Engineer: The target is a PemK family protein from Candidatus Wolfebacteria.

Target sequence: MKKGDIVLVSFPFTDFDNSKLRPAVVLISENNYGDVCLCFITSKIINGKDSIIINKNDNNFQKTGLKVDSTIRVGKIATLEKKIIVGKIGSISITHMKVLNKILREIFYL

Starting minibinder: MEVKKRKISENQSFYWVTEGDEMASILVEKNKNGETVIEPSFPSEKAKEMAKQVIKERFGKDI

Co-folded model of the target and the binder:
């Protein structure tokens, strides 16, 4: 598991003892405390300075493991215990990695 | 080809399918009606074939 991997994150809850599963992009995978830093992906198309739209028709869409047009919400950052990560489903492209890094620098005024 | 299974919850399981550098994942859920829903993710055509094989072998279904 490395930066740019797309993973499923499990949030426990309850009507039927099922977890909610949400895709996310890994930002920091190696932490001395067993934590992972990631940003969330939504199937909603959101145009914004802190967003990256992944189109189903992109040449590298299959590499993501996603099924529909999606938005990486780069500003929706969380640090979570590794145990809630179910597993990897794919990766972002090199092109999207460059955009991700640019947005991260802007968010953090670097 | 290796297959690992992880139970996520009472009605949800996740399968990792690996062969060399290729990987596929399969989410298997049982809905409230008792129906099994199978959702594969495959980042390559090889990974898609790996997922198809596992789904056929373990669930008797074609994708």
């Amino acid at each position: 598991m490395k930066k740019g991997d797309i993973v499923l994150v499990s949030f426990p809850f309850t009507d039927f003892d099922n977890s909610k599963l949400r895709p996310a992009v890994v930002l920091i995978s190696e932490n001395n405390y067993g934590d992972v830093c990631l940003c969330f992906i939504t199937s909603k198309i959101i145009n914004g300075k802190d967003s990256i739209i992944i189109n189903k028709n992109d040449n590298n869409f299959q590499k993501t493991g996603l099924k529909v047009d999606s938005t990486i919400r780069v500003g929706k950052i969380a640090t979570l215990e590794k145990k809630i990560i179910v597993g990897k489903i794919g990766s972002i492209s090199i092109t999207h990695m460059k955009v991700l890094n640019k947005i991260l620098r802007e968010i953090f005024y670097l | 080809m290796e297959v690992k299974k992880r139970k996520i919850s009472e009605n949800q399981s996740f399968y990792w399918v690996t062969e060399g550098d290729e990987m596929a994942s399969i989410l298997v859920e049982k809905n409230k009606n008792g129906e099994t829903v199978i959702e594969p993710s495959f980042p390559s055509e090889k990974a898609k074939e790996m997922a198809k094989q596992v789904i056929k072998e373990r669930f008797g279904k074609d994708i």

Every structure and binding outcome discussed here is a computed prediction, with no experiment behind it.

The first candidate is Arg6→Trp/Asn11→Val in the binder. How does it fare?

Analyst: Arg6, on the first strand, hydrogen-bonds to the backbone of target Lys83 and Ile85, while loop residue Asn11 grazes target Phe16 and Asn18. The pair is predicted to be very harmful, leaving no reliable binding arrangement. Tryptophan probably cannot reproduce arginine's hydrogen bonds, though either replacement could be responsible.

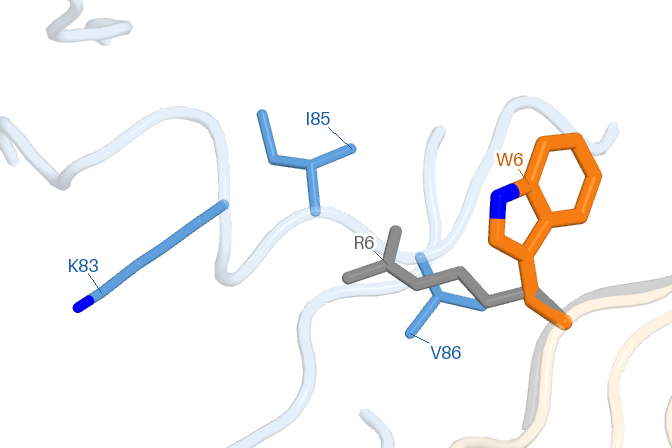
Arg6→Trp is overlaid on the earlier pose near target Lys83, Ile85 and Val86, with the old side chain gray, the new one orange and target residues blue. Dashes in these pictures mark polar contacts in a single prediction; the text follows the consensus of the predictions, so the two can differ.

Engineer: What about Leu27→Ala/Glu45→Ile?

Analyst: Leu27, on the third strand, rests against target Leu21, and Glu45, in the helix, hydrogen-bonds to target Gln62. This candidate is far inferior by the score and cannot be placed with confidence. Alanine may be too short to reach, and isoleucine's side chain cannot hydrogen-bond.

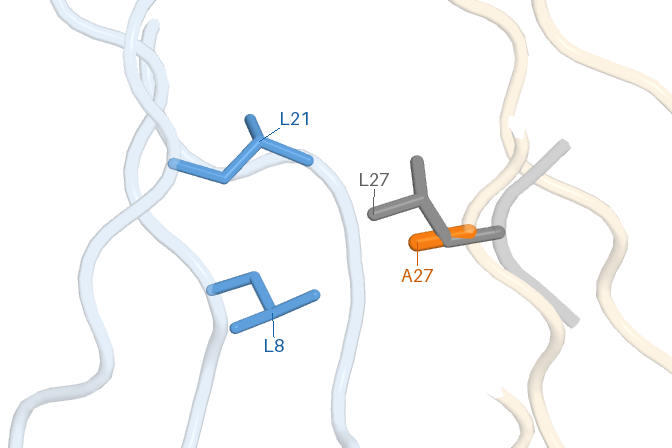
Leu27→Ala is shown beside target Leu8 and Leu21.

Engineer: And Glu10→Asp/Glu45→Trp?

Analyst: Loop residue Glu10 only brushes target Asp17, while Glu45 bonds to target Gln62. The calculation disfavors the pair, and its contacts are uncertain. Trading a polar helix contact for a bulky ring is one plausible cause.

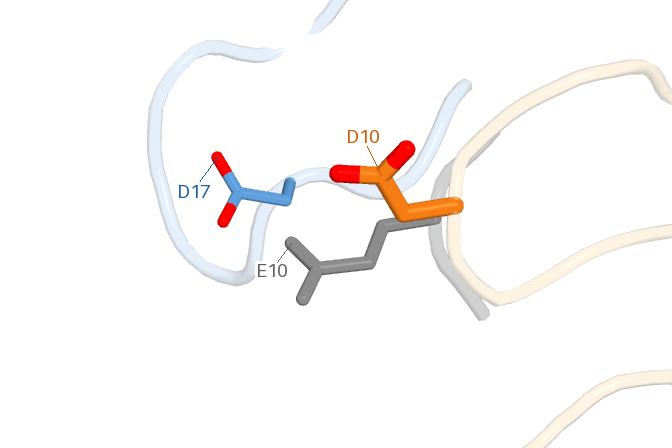
Glu10→Asp appears with target Asp17.

Engineer: How does Phe14→Glu/Ser41→Phe compare?

Analyst: Phe14, on the second strand, covers target Leu8, Val86, Gly87 and Ile89. Ser41, on the fourth, touches target Gly65 and Ile89 and bonds to that glycine's backbone. The candidate is strongly disfavored by the calculation, with no dependable pose. Burying a charge in a hydrophobic patch is probably costly, and a ring at 41 may crowd its neighbors.

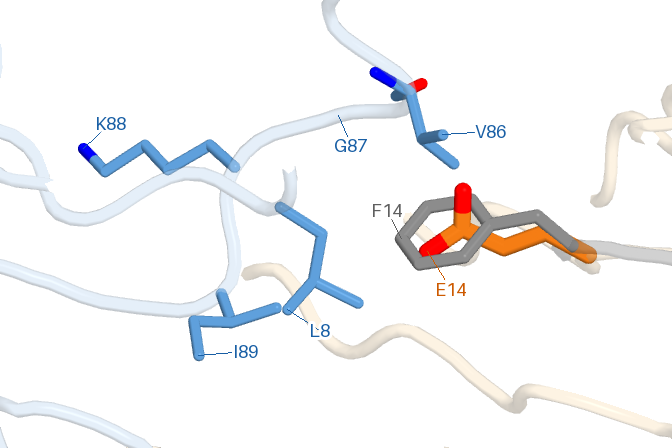
Phe14→Glu is overlaid on the earlier pose near target Leu8, Val86, Gly87 and Ile89.

Engineer: What does Met23→Phe do?

Analyst: Met23, on the third strand, lies against target Lys88. The replacement is predicted to be helpful, and this candidate becomes the running best. Phe23 keeps that contact and adds target Ile89, while binder Trp16 now also meets target Lys88. A broad, rigid ring likely covers the nonpolar parts of these residues better than flexible methionine.

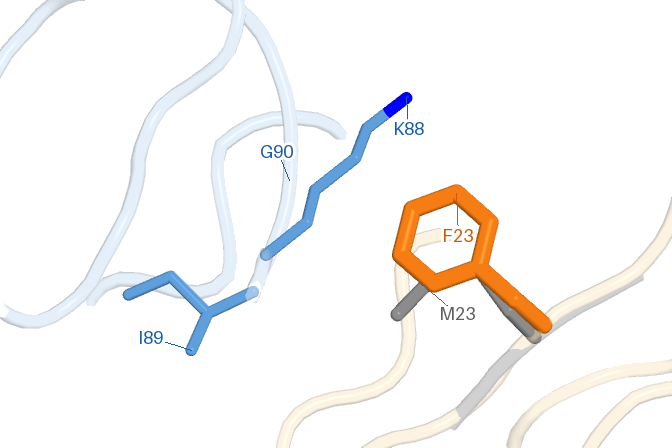
Met23→Phe is shown with target Lys88, Ile89 and Gly90.

Engineer: With Phe23 carried forward, what about Gln12→Arg/Phe14→Met?

Analyst: Gln12, on the second strand, contacts target Asn18 and Ser19 and bonds to the latter's backbone. Phe14 now sits against target Leu8, Val86 and Gly87. By the score, the pair is inferior to the running best, and its placement is unresolved. Arginine may be too long for the backbone bond, or methionine may fill the patch less well.

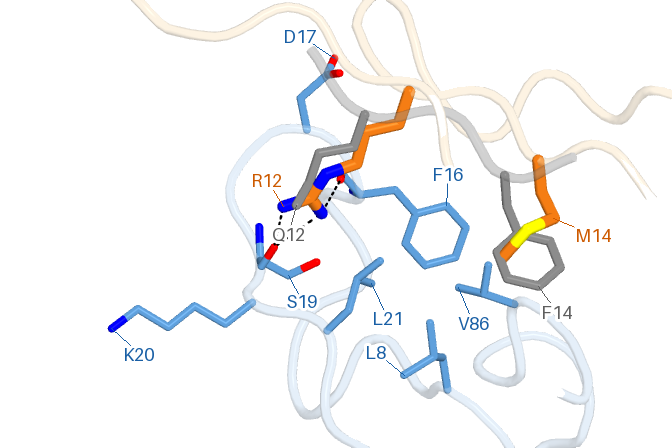
Gln12→Arg/Phe14→Met appears among target residues including Leu8, Ser19, Leu21 and Val86.

Engineer: And Phe23→Ile?

Analyst: Phe23 spans target Lys88 and Ile89. Isoleucine there is predicted to be very harmful, and no convincing complex emerges. Since this is the sole replacement, hydrophobicity alone seems insufficient at 23, where the ring's reach or flat shape probably matters.

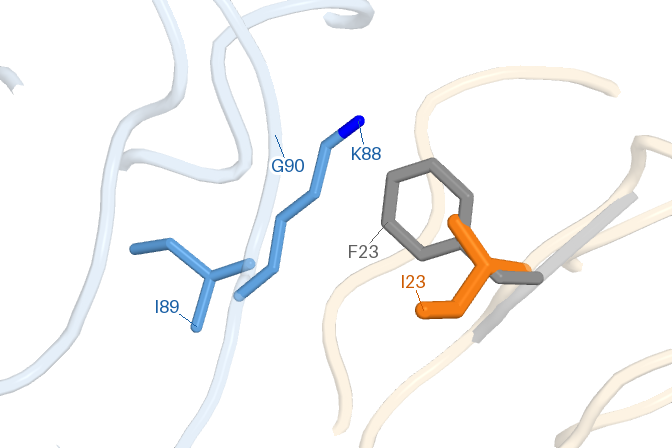
Phe23→Ile is overlaid on the earlier pose beside target Lys88, Ile89 and Gly90.

Engineer: What happens with Phe14→Met/Pro40→Ile?

Analyst: Phe14 meets target Leu8, Val86 and Gly87, and the backbone of Pro40, on the fourth strand, hydrogen-bonds to target Lys67. The calculation heavily disfavors this candidate, leaving its contacts unknown. Proline may hold the backbone in position for that bond, but its loss cannot be separated from losing the ring.

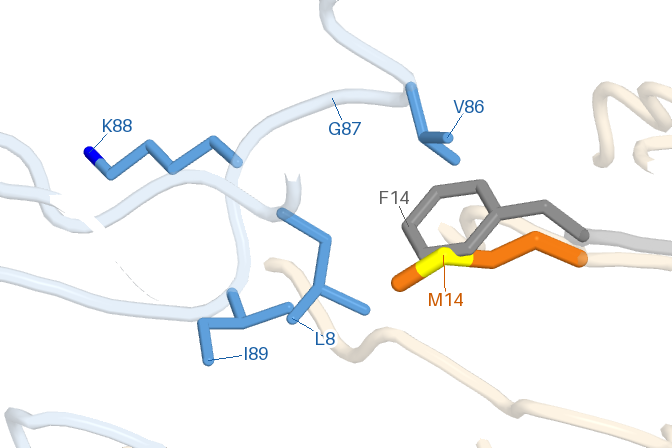
Phe14→Met is shown near target Leu8, Val86 and Gly87.

Engineer: How about Ile8→Met/Phe23→Ile?

Analyst: Ile8, on the first strand, nestles against target Leu21 and Val86, and Phe23 against target Lys88 and Ile89. The result is far inferior by the score, without a trustworthy pose. Phe23→Ile alone already carries a large penalty, so this says little about methionine at 8.

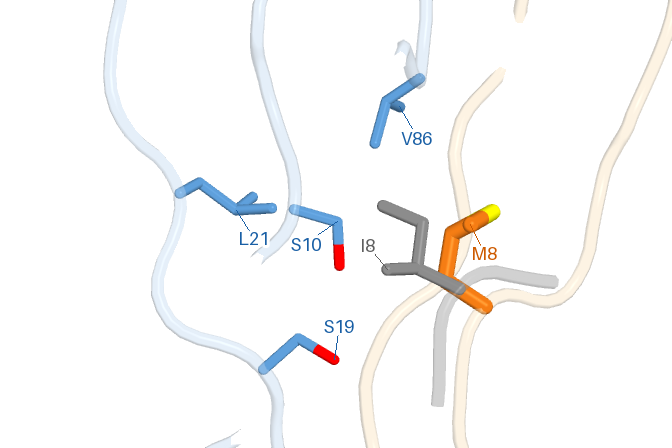
Ile8→Met is overlaid on the earlier pose near target Ser10, Ser19, Leu21 and Val86.

Engineer: What does Phe42→Glu give?

Analyst: Phe42 lies in a loop and makes only glancing contact with target Gln62. The replacement is predicted to be highly harmful, and the binder's position becomes uncertain. The contacts do not explain this, though the ring might support the binder's own fold.

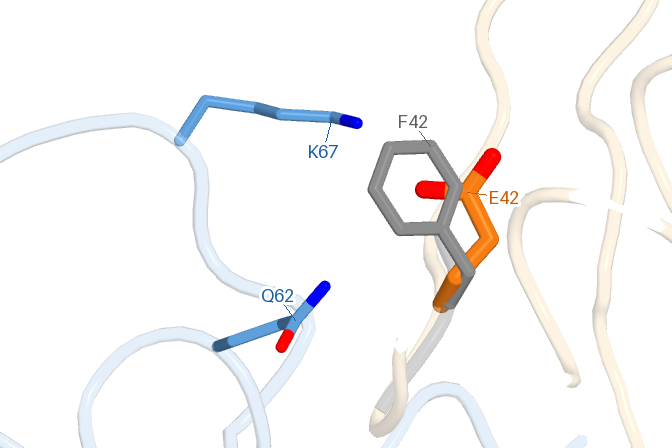
Phe42→Glu is overlaid on the earlier pose beside target Gln62 and Lys67.

Engineer: And Phe23→Arg/Glu45→His?

Analyst: Phe23 covers target Lys88 and Ile89, and Glu45 bonds to target Gln62. This pair is strongly disfavored by the calculation and yields no reliable interface. Arginine may be repelled by the target lysine, while histidine may miss the glutamine.

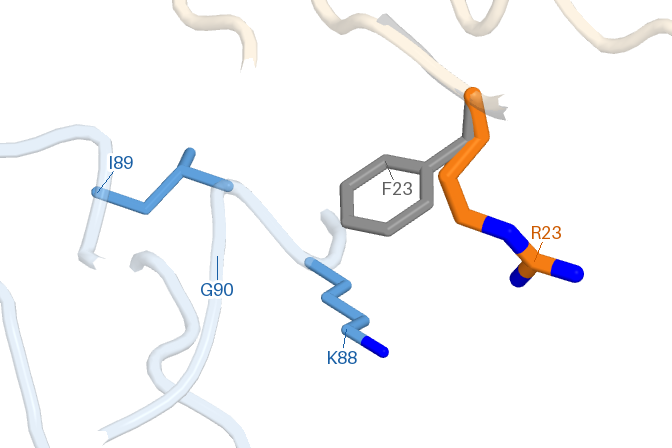
Phe23→Arg is overlaid on the earlier pose near target Lys88, Ile89 and Gly90.

Engineer: Where does Ile8→Val/Ser41→Pro land?

Analyst: Ile8 touches target Leu21 and Val86. Ser41 touches target Gly65 and Ile89, bonding to the glycine's backbone. By the score the candidate is far inferior, with no settled pose. Proline lacks a backbone NH and could distort the fourth strand, while the smaller valine could loosen packing.

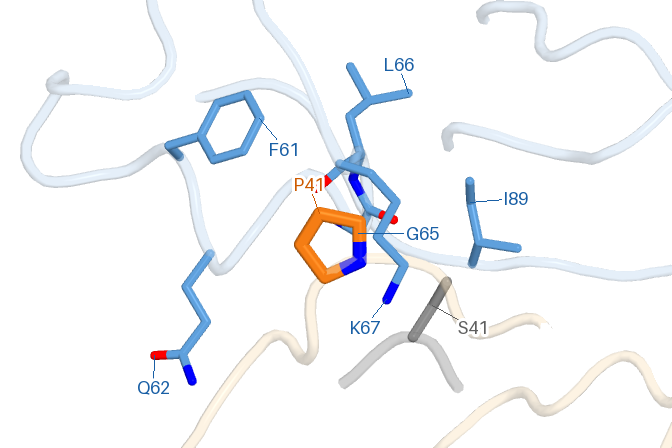
Ser41→Pro is overlaid on the earlier pose near target Gly65, Lys67 and Ile89.

Engineer: What about Gln12→Arg/Phe23→Leu?

Analyst: Gln12 engages target Asn18 and Ser19, and Phe23 lies over target Lys88 and Ile89. Together the replacements are predicted to be very harmful, and new contacts cannot be assigned. That fits a preference for a ring at 23, although arginine at 12 may contribute.

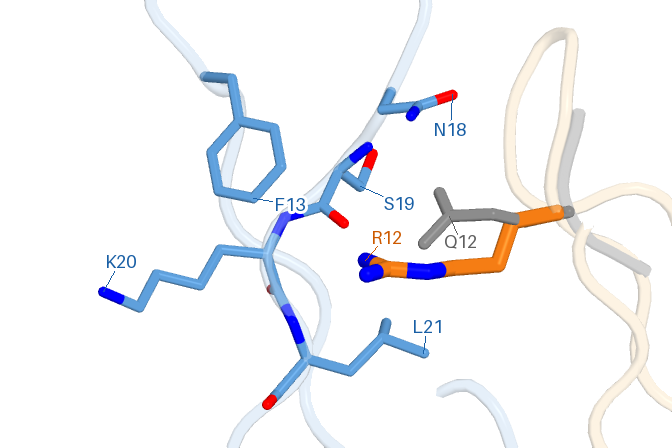
Gln12→Arg is overlaid on the earlier pose beside target Asn18, Ser19 and Lys20.

Engineer: And Ser9→Pro/Phe14→Ser?

Analyst: Ser9, on the first strand, leans on target Asn18, and Phe14 on target Leu8, Val86 and Gly87. The calculation disfavors the pair by a wide margin and gives no clear binding mode. Serine probably leaves the hydrophobic patch uncovered, and proline may disturb the strand.

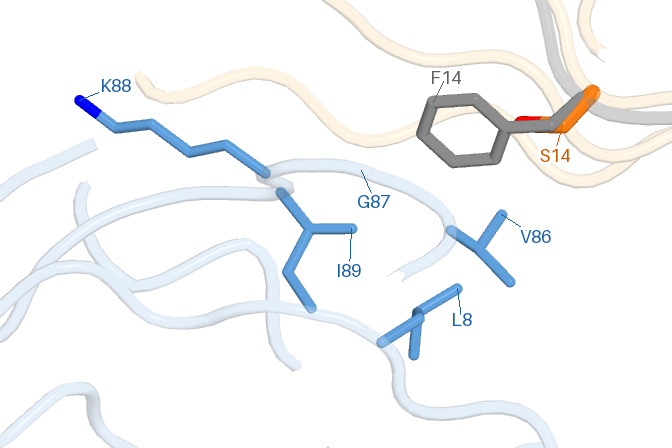
Phe14→Ser is overlaid on the earlier pose near target Leu8, Val86 and Gly87.

Engineer: How does Glu10→Lys/Trp16→Gln fare?

Analyst: Glu10 skims target Asp17, and Trp16, on the second strand, rests on target Lys88. This candidate is far superior by the score and becomes the running best. Lys10 packs against target Asp17, and Gln16 hydrogen-bonds to the backbone of target Lys88. Binder Asn11 gains a backbone-to-backbone bond with target Asp17, while binder Arg6 loses a bond to the backbone of target Val86. Lysine plausibly relieves repulsion between two acids, and glutamine offers a polar partner to the target backbone, but neither effect is isolated.

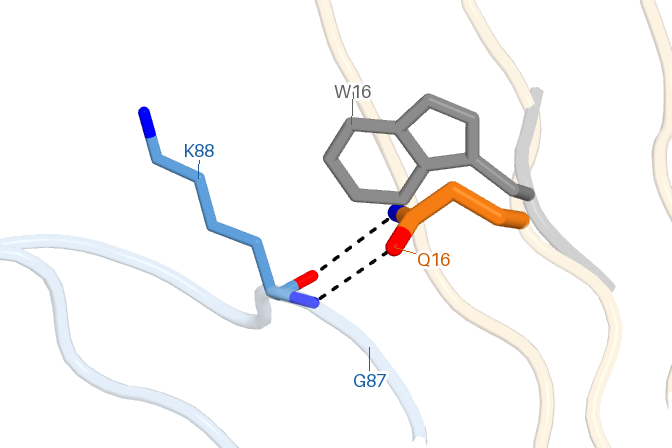
Trp16→Gln is shown with target Gly87 and Lys88.

Engineer: Keeping those, what does Leu27→Ile/Ser41→Ile do?

Analyst: Leu27 contacts target Leu21. Ser41 contacts target Gly65 and Ile89, with its bond to the glycine's backbone. The pair is favored by the calculation and joins the running best. Ile27 reaches both Leu8 and Leu21 of the target, and Ile41 keeps serine's packing partners without the hydrogen bond. Binder Ser25 gains a bond to the backbone of target Lys88, while binder Phe14 loses touch with target Leu8. Beta-branched side chains suit strands and may improve packing here, though the credit cannot be divided.

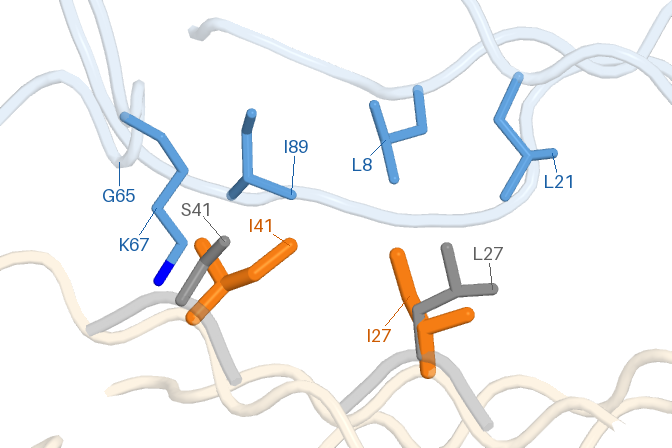
Leu27→Ile/Ser41→Ile appears with target Leu8, Leu21, Gly65, Lys67 and Ile89.

Engineer: Which design is best overall?

Analyst: The one carrying Glu10→Lys/Trp16→Gln/Met23→Phe/Leu27→Ile/Ser41→Ile. It is far superior to the start by the score, and its interface is confidently predicted.

Final sequence: MEVKKRKISKNQSFYQVTEGDEFASIIVEKNKNGETVIEPIFPSEKAKEMAKQVIKERFGKDI

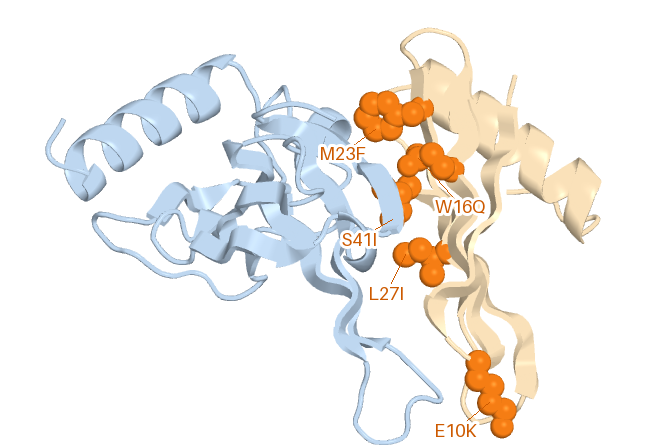
The whole final complex shows the target in pale blue and the binder in pale orange, with side chains that differ from the start as orange spheres.

Engineer: What does this target want from a binder?

Analyst: The predictions favor a hydrophobic strand face, with binder Ile8, Phe14 and Ile27 covering target Leu8, Leu21, Val86 and Gly87, and binder Ile41 meeting target Gly65 and Ile89. The clearest preference is for an aromatic ring at binder position 23, over target Lys88 to Gly90, where phenylalanine outranks both methionine and isoleucine.

Around that face, they favor polar partners for the target backbone: binder Arg6 for target Lys83 and Ile85, binder residues 9 to 12 for target Asp17 and Ser19, and binder Gln16 and Ser25 for target Lys88. Lysine at 10, beside the target's acidic Asp17, is favored together with glutamine at 16. Binder Pro40 and Glu45 retain their bonds to target Lys67 and Gln62.

Single replacements argue against isoleucine at 23 and glutamate at 42. Less certainly, because the evidence comes from pairs, the predictions discourage new prolines in strands, losing the ring at 14, shrinking 8 or 27, and replacing binder Arg6, Gln12 or Glu45.